# Fitting a minibinder to cyclic pyranopterin monophosphate synthase

This site on bacterial cyclic pyranopterin monophosphate synthase poses a mixed chemical problem. A helix exposes a nonpolar strip of alanine, isoleucine and methionine, bordered by positive side chains, with aspartates and a strand close by. A binder has to cover the greasy surface while accommodating the charges around it.

Target sequence: MSDLTHLDESGRARMVDVGAKDDTLREAVARGEVRMRPETLQRLAAGDMPKGDVLATARIAGIMAAKRAPDLIPLCHPLLLTHVAVDARLDVATSTVQIEATVRTVGKTGVEMEALTAVSVAALTIYDMCKAIDREMQIGAIRLVRKSGGRSGDFVND

Starting design, a 63-residue minibinder: MELPPGFKDPSEALVLGELFVKKYGKLDREKLFLFVKDLFDESDEDIEKMVDEVIEVYNEKYK

In silico complex, binder last:
Amino acid sequence: MSDLTHLDESGRARMVDVGAKDDTLREAVARGEVRMRPETLQRLAAGDMPKGDVLATARIAGIMAAKRAPDLIPLCHPLLLTHVAVDARLDVATSTVQIEATVRTVGKTGVEMEALTAVSVAALTIYDMCKAIDREMQIGAIRLVRKSGGRSGDFVND
Amino acid sequence: MELPPGFKDPSEALVLGELFVKKYGKLDREKLFLFVKDLFDESDEDIEKMVDEVIEVYNEKYK
């Protein structure tokens, strides 16, 4: 089978880098949610929580968790992360807190576990801080949404 | 008041200060700088502004 998809428009083969050239910028984005009763969400929106500012605490917890992923996931090796961002926002229409984490590094392996760990711990933090008023909250939809960099190419899952 | 880069909400500075003091016993500017720098992807100048905000809001609450 002739496979011309490996050629540029001038017909030359594109060289595949090897060795130390495999260090690339890697990014992963993960999402998750905490579903809660509408009245719990309203109290959260008003800042009326017994344990303090829930979203601020969850954001910081998620950032810390991304950096500690090798301590939590036994086969995850330490990486030097160049960027960690965690966002948590209220979604009134679905009665959820929507969580997103973006993690970047330069290296030979991706950062999907770091992003997933950040979302997971942020969700646990929201649960812990709201559980006195809502014990039926559900953490869910924790998933990798996007990754980029590396040789396997990009991936998107909304 | 203007939020330093890195913070998305004014209460984050207080949360960070409370967490730091819980882990390390007291505010220590040099250790706090390293703690904040390890967590946030900002320039040293902007980390200094974040540290200033942390110290200010923590001391205001616990003065």
């Amino acid at each position: 089978m002739s496979d011309l998809t490996h050629l540029d428009e001038s017909g030359r083969a594109r060289m595949v880098d090897v060795g130390a050239k495999d260090d690339t910028l890697r990014e992963a984005v993960a999402r998750g949610e905490v579903r809660m009763r509408p009245e719990t969400l309203q109290r959260l929106a008003a800042g009326d929580m017994p344990k303090g500012d829930v979203l601020a605490t969850a954001r910081i917890a998620g950032i810390m968790a991304a950096k500690r992923a090798p301590d939590l996931i036994p086969l995850c090796h330490p990486l030097l992360l160049t960027h960690v961002a965690v966002d948590a926002r209220l979604d009134v229409a679905t009665s959820t807190v929507q969580i997103e984490a973006t993690v970047r590094t330069v290296g030979k392996t991706g950062v999907e576990m770091e992003a997933l760990t950040a979302v997971s711990v942020a969700a646990l933090t929201i649960y812990d801080m709201c559980k006195a008023i809502d014990r039926e909250m559900q953490i869910g939809a924790i998933r990798l949404v996007r990754k980029s960099g590396g040789r396997s190419g990009d991936f998107v899952n909304d | 008041m203007e939020l330093p880069p890195g913070f998305k909400d004014p209460s984050e500075a207080l949360v960070l200060g409370e967490l730091f003091v819980k882990k390390y016993g007291k505010l220590d500017r040099e250790k706090l700088f390293l703690f904040v720098k390890d967590l946030f992807d900002e320039s040293d100048e902007d980390i200094e502004k974040m540290v200033d905000e942390v110290i200010e809001v923590y001391n205001e609450k616990y003065k």

The binder's first helix lies against the target's Ala56, Thr57 and Ile60. Its second helix and the following loop reach the target's Ile63, Met64, Lys67 and His83.

All structures and binding effects here come from computer modelling, not measurement. Each step makes one or more swaps in the reference, the best design so far, and is compared with it.

## The two helices and their flanking loops

Step 1 is Glu12Asp/Val15Leu/Asp41Glu. Glu12 forms a salt bridge with the target's Arg59 and rests against Ala56, Arg59 and Ile60. Val15 touches the target's Thr57 and Ile60, and Asp41 touches its His83. The outcome is a large predicted loss. The model finds no reliable placement for the binder, so there are no new contacts to read, and the three swaps cannot be told apart.

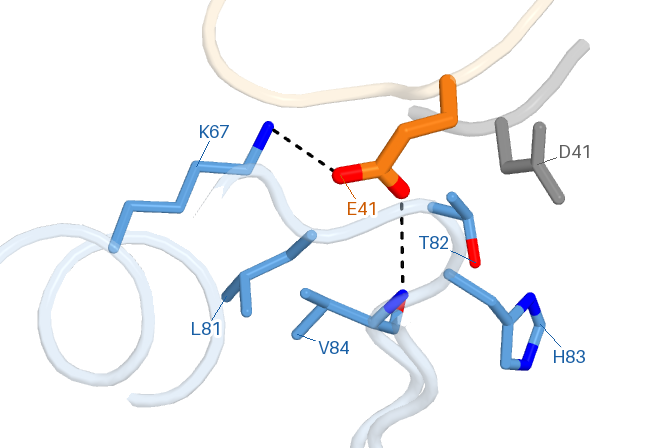
Asp41Glu near the target's Lys67 and Leu81 to Val84, with the old side chain gray, the new one orange and target residues blue. In every panel, a dashed line is a polar contact in that particular model; the description keeps to bonds found in a majority of the models.

Step 2, Leu16Arg, replaces a first-helix leucine that lies against the target's Ile60. A large predicted loss follows, with no dependable binding geometry. Arginine probably brings too much length, and an unwelcome charge, to a nonpolar spot.

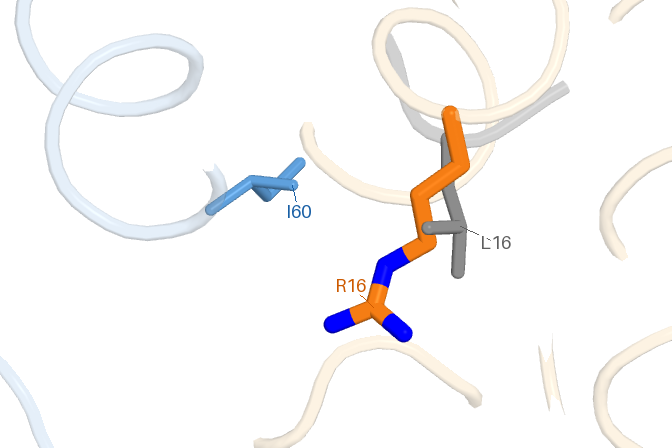
Leu16Arg beside the target's Ile60.

In step 3, Phe40Leu changes the loop residue that covers the target's Ile63. This gives a predicted loss. Leucine only grazes the target's Arg59 and Ile63, which suggests that it is too small to stand in for the ring.

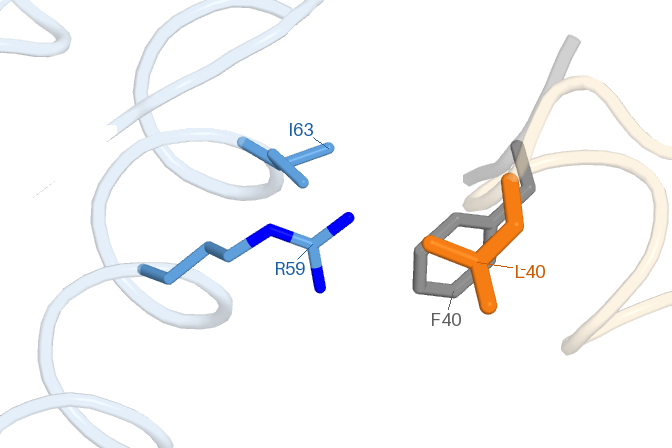
Phe40Leu with the target's Arg59 and Ile63.

Step 4 tries Asp41Gln, next door in the loop, where the aspartate meets the target's His83. Predicted binding is essentially unchanged. Glutamine leans on the target's Thr82 instead, apparently trading one contact for an equivalent one, and the reference keeps Asp41.

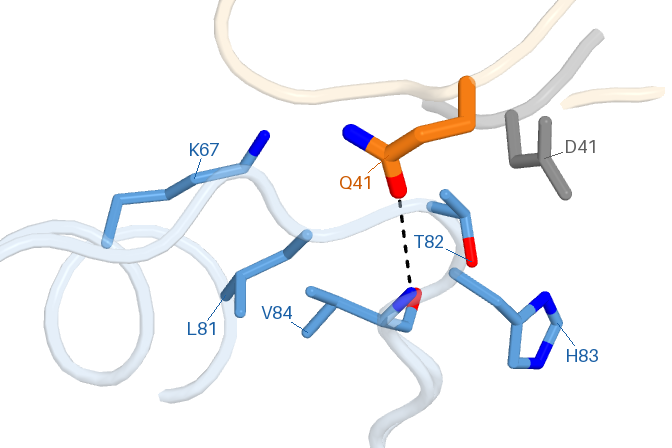
Asp41Gln with the target's Lys67, Thr82 and His83.

Step 5 combines Glu12Leu/Val15Ile/Leu39Met. Glu12 pairs with the target's Arg59, Val15 sits on its Thr57 and Ile60, and Leu39, in the second helix, covers its Ile63 and Met64. Together the swaps bring a large predicted loss, and the binder's position becomes uncertain. Leucine cannot keep the salt bridge and isoleucine may crowd the helix, but neither effect is isolated.

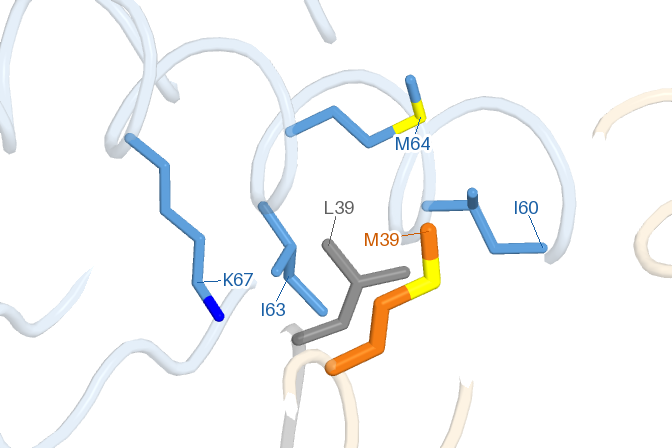
Leu39Met with the target's Ile60, Ile63, Met64 and Lys67.

Step 6 is Phe7Trp/Lys8Arg/Glu12Lys. Phe7 only brushes the target's Arg59. Lys8 lies along that arginine, despite their like charges, and forms a salt bridge with the target's Asp87, while Glu12 supplies Arg59 with an opposite charge. The predicted loss is large, and no trustworthy complex emerges. Making position 12 positive plausibly turns attraction into repulsion, although the other swaps may contribute.

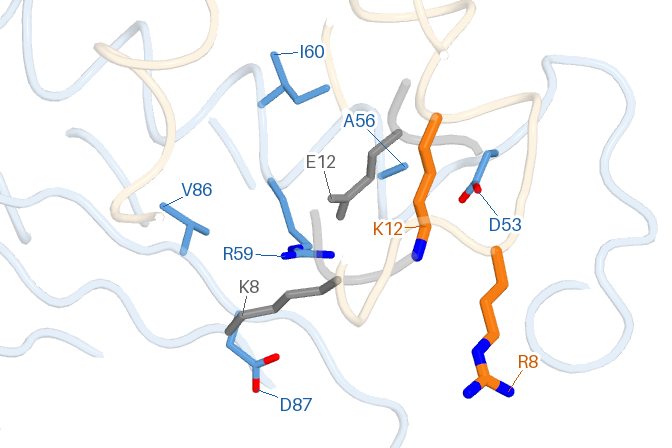
Glu12Lys and Lys8Arg near the target's Asp53, Arg59, Ile60 and Asp87.

Step 7, Leu39Glu, puts an acid in place of the leucine on the target's Ile63 and Met64. The prediction hardly moves. Glu39 retains the Met64 contact and forms a salt bridge with the target's Arg68. Elsewhere, Asp41 pairs with the target's Lys67 and Val15 reaches its Ala56, but Leu16 leaves its Ile60. New charge pairs seem to offset lost nonpolar contact, and the reference stays as it is.

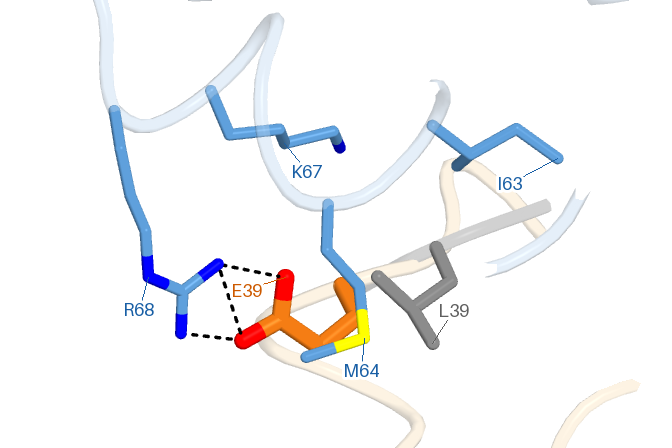
Leu39Glu with the target's Ile63, Met64, Lys67 and Arg68.

## The faces opposite the target's helix and strand

Step 8 makes Phe7Pro/Glu12Ile/Leu19Ala. Phe7 skims the target's Arg59, Glu12 forms the salt bridge to it, and Leu19 lightly touches the target's Ile60 and Met64. The result is a large predicted loss, without a credible bound arrangement. All three designs lacking an acid at position 12 have now fared badly, though each carries other swaps too.

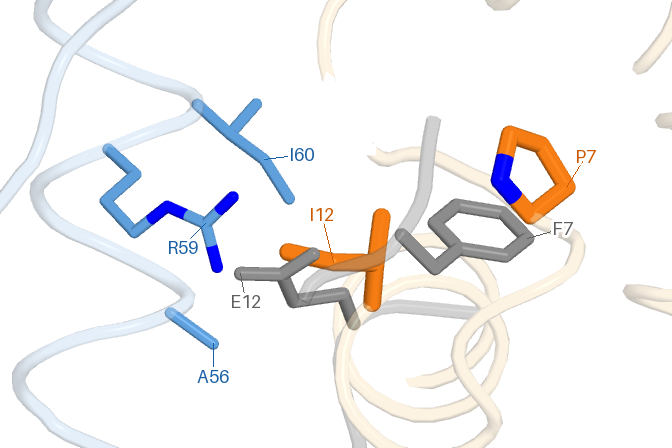
Glu12Ile and Phe7Pro with the target's Ala56, Arg59 and Ile60.

Step 9, Leu16Tyr, returns to the leucine on the target's Ile60. It produces a large predicted loss, and the model cannot settle on a placement. Tyrosine is uncharged, so bulk is the likelier problem that it shares with arginine.

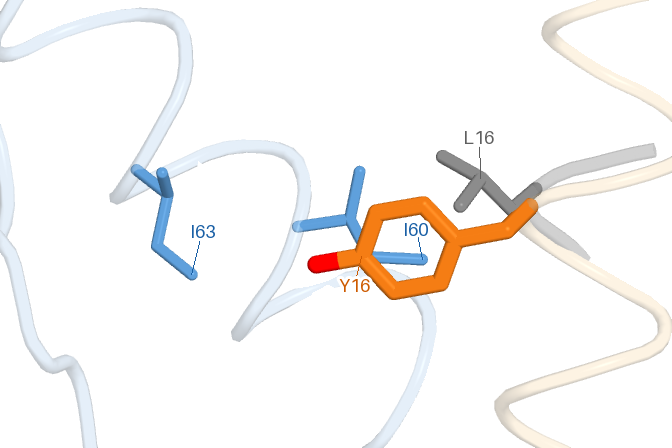
Leu16Tyr with the target's Ile60 and Ile63.

Step 10 takes Asp41Glu alone, lengthening the loop acid that touches the target's His83. The swap yields a predicted gain and enters the reference. Glu41 forms a salt bridge with the target's Lys67, lies against its Thr82 and His83, and hydrogen bonds to the backbone of its Val84. The extra methylene appears to let the carboxylate engage helix and strand at once. Glutamine has the same reach and made no difference, so length and charge probably both matter.

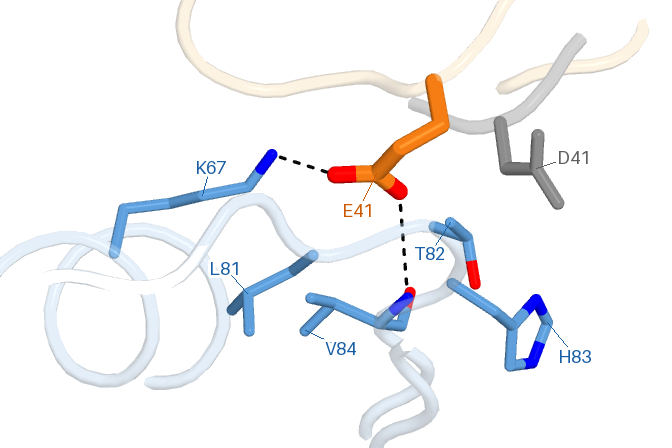
Asp41Glu with the target's Lys67, Thr82, His83 and Val84.

Step 11 isolates Glu12Asp. In the current reference, Glu12 touches the target's Ala56 and pairs with its Arg59. No appreciable change is predicted, and Glu12 stays. Aspartate gives up the Ala56 contact but preserves the salt bridge, so charge seems more important here than length. With two swaps from step 1 now harmless or helpful alone, suspicion falls on Val15Leu, which has not been tested by itself.

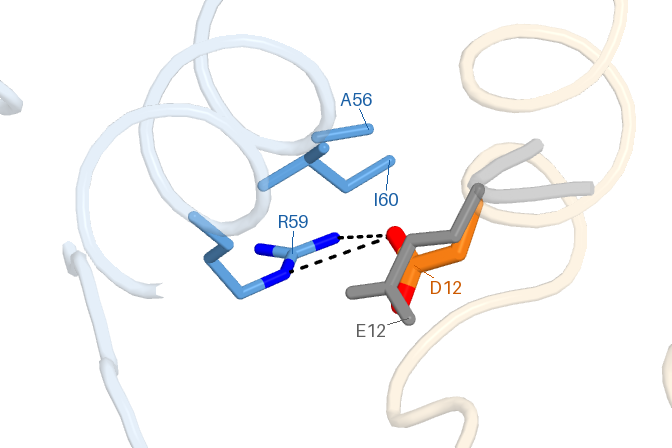
Glu12Asp with the target's Ala56, Arg59 and Ile60.

Step 12 is Asp9Ser, in the loop before the first helix, where the binder's aspartate sits close to the target's Asp53. A predicted gain results, and Ser9 is carried forward. Serine makes only a glancing contact with the target's Ala56. The benefit therefore probably comes from removing the repulsion between two acids.

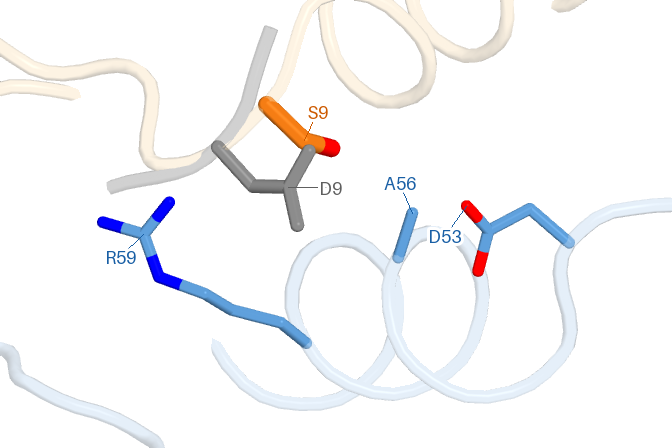
Asp9Ser with the target's Asp53, Ala56 and Arg59.

## Around the nonpolar strip

Step 13, Leu39Asp, replaces a leucine that now rests on the target's Met64 alone. Here the model gives a predicted loss. Asp39 touches Met64 and pairs with the target's Arg68, just as glutamate did without penalty, so the contacts do not explain the difference. Aspartate's poor fit to helices may play a part, and the reference has also changed since step 7.

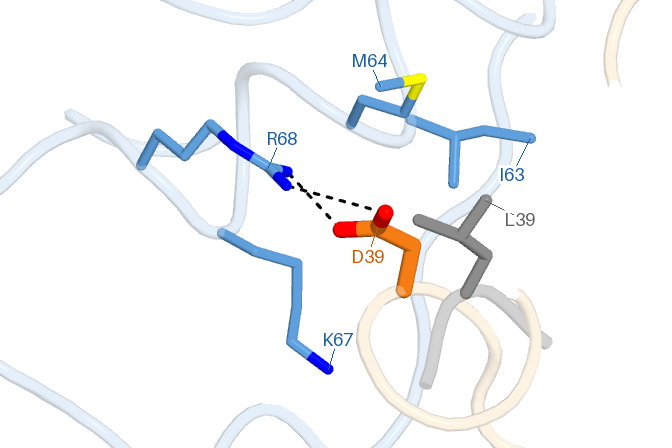
Leu39Asp with the target's Ile63, Met64, Lys67 and Arg68.

In step 14, Leu16Phe offers the target's Ile60 a purely nonpolar ring in place of leucine. A large predicted loss is the result. Phe16 still contacts Ile60, but the binder's Lys8 loses its salt bridge to the target's Asp87. The ring may shift the binder out of position, and excess size would account for all three replacements of Leu16.

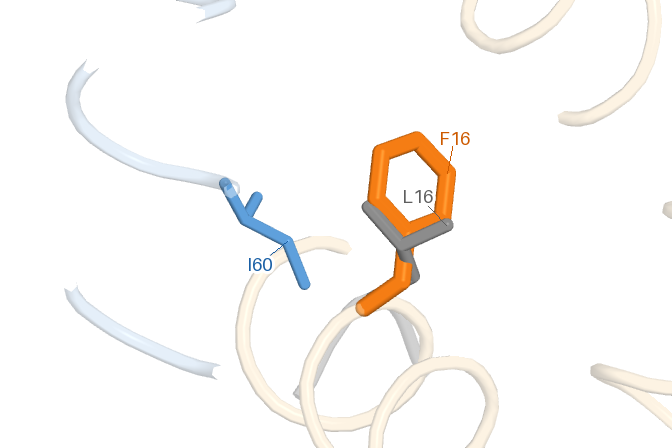
Leu16Phe against the target's Ile60.

Step 15, Phe40Trp, enlarges the ring over the target's Ile63. The model returns a large predicted loss. Trp40 still lies on Ile63, so the contacts offer no clear cause. Since the smaller leucine also lost ground, the space may be closely matched to phenylalanine.

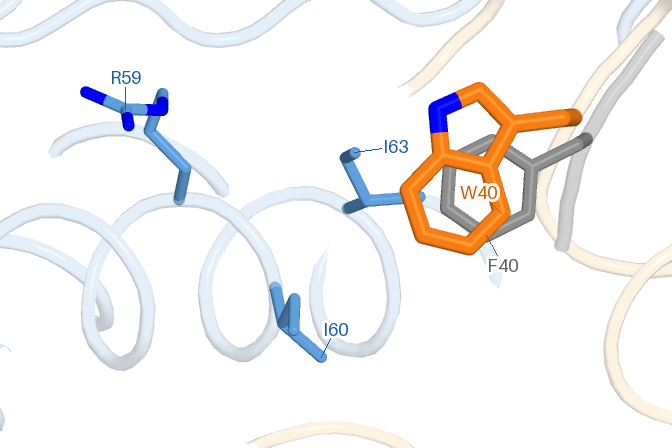
Phe40Trp with the target's Arg59, Ile60 and Ile63.

Step 16 combines Leu19Phe/Lys26Pro/Asp38Ser. Leu19 just reaches the target's Ile60 and Met64, Lys26 sits in a loop with no consistent target contact, and Asp38 has a hydrogen bond to the target's Lys67 that involves backbone. The set gives a predicted gain, and all three swaps join the reference. Phe19 settles against Met64, Pro26 likewise has no regular partner, and Ser38 only brushes Lys67. Aromatic rings pair well with methionine, and proline may stiffen the loop, but no single swap can take the credit.

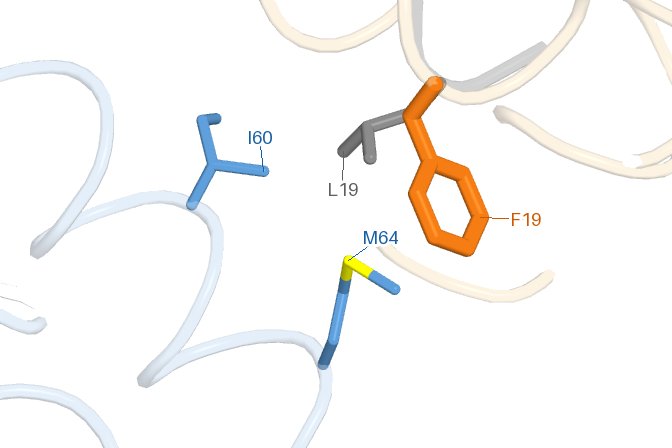
Leu19Phe with the target's Ile60 and Met64.

Step 17 is Lys8Arg/Phe19Tyr/Leu39Asn. Lys8 runs beside the target's Arg59 and pairs with its Asp87, while Phe19 and Leu39 both touch its Met64. Predicted binding stays level, and the reference is retained. Each new residue keeps its predecessor's contacts, though Gly6 loses a backbone hydrogen bond with the target's Arg59 and Leu16 slips off its Ile60. These three positions seem to allow some variation, unless opposing effects cancel.

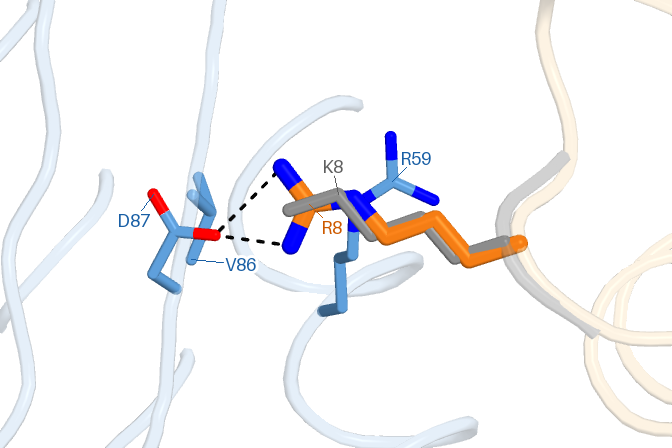
Lys8Arg with the target's Arg59, Val86 and Asp87.

Step 18 makes Gly6Ala/Glu12Asp/Val15Asp. Gly6 has the backbone hydrogen bond with the target's Arg59, Glu12 pairs with that arginine and touches Ala56 and Ile60, and Val15 covers the target's Thr57 and Ile60. This set ends in a large predicted loss, with no well-defined complex. Glu12Asp was tolerated alone, which points to the other two swaps. Asp15 would press a charge against a largely nonpolar surface, and alanine may disfavor a loop shape open to glycine.

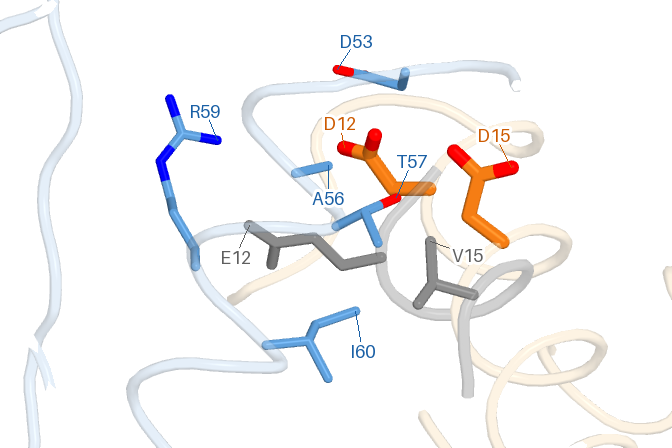
Glu12Asp and Val15Asp with the target's Asp53, Thr57, Arg59 and Ile60.

## The whole interface

The best design is the reference from step 16, carrying Asp9Ser/Leu19Phe/Lys26Pro/Asp38Ser/Asp41Glu. It shows a large predicted gain over the start, and its interface is modelled with confidence.

Final sequence: MELPPGFKSPSEALVLGEFFVKKYGPLDREKLFLFVKSLFEESDEDIEKMVDEVIEVYNEKYK

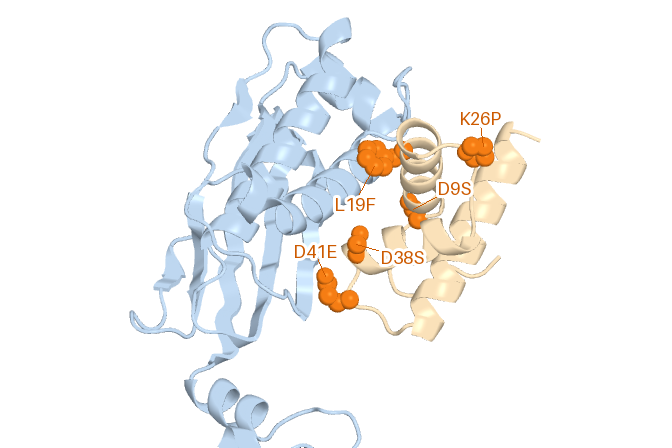
The final complex, with the target pale blue, the binder pale orange and side chains that differ from the start as orange spheres.

Along the target's nonpolar strip, the predictions favor closely sized side chains: Val15 on Thr57 and Ile60, Leu16 on Ile60, and Phe40 on Ile63. Larger residues are best avoided at binder position 16, as are leucine and tryptophan at 40. Every design that alters Val15 fares badly, though always with other swaps present. Over the target's Met64 there is more freedom. An aromatic ring at binder position 19 appears suitable, and position 39 accepts leucine or glutamate, and perhaps asparagine, while aspartate is disfavored.

Around the strip, the predictions favor matched charges. Binder position 41 does best with glutamate, which reaches both the target's Lys67 and the backbone of its Val84. Position 12 appears to need an acid, of either length, for the target's Arg59, and position 8 offers a positive partner to its Asp87. Beside the target's Asp53, which hydrogen bonds with the binder's Ser11, the predictions favor a small neutral residue at position 9 over another acid.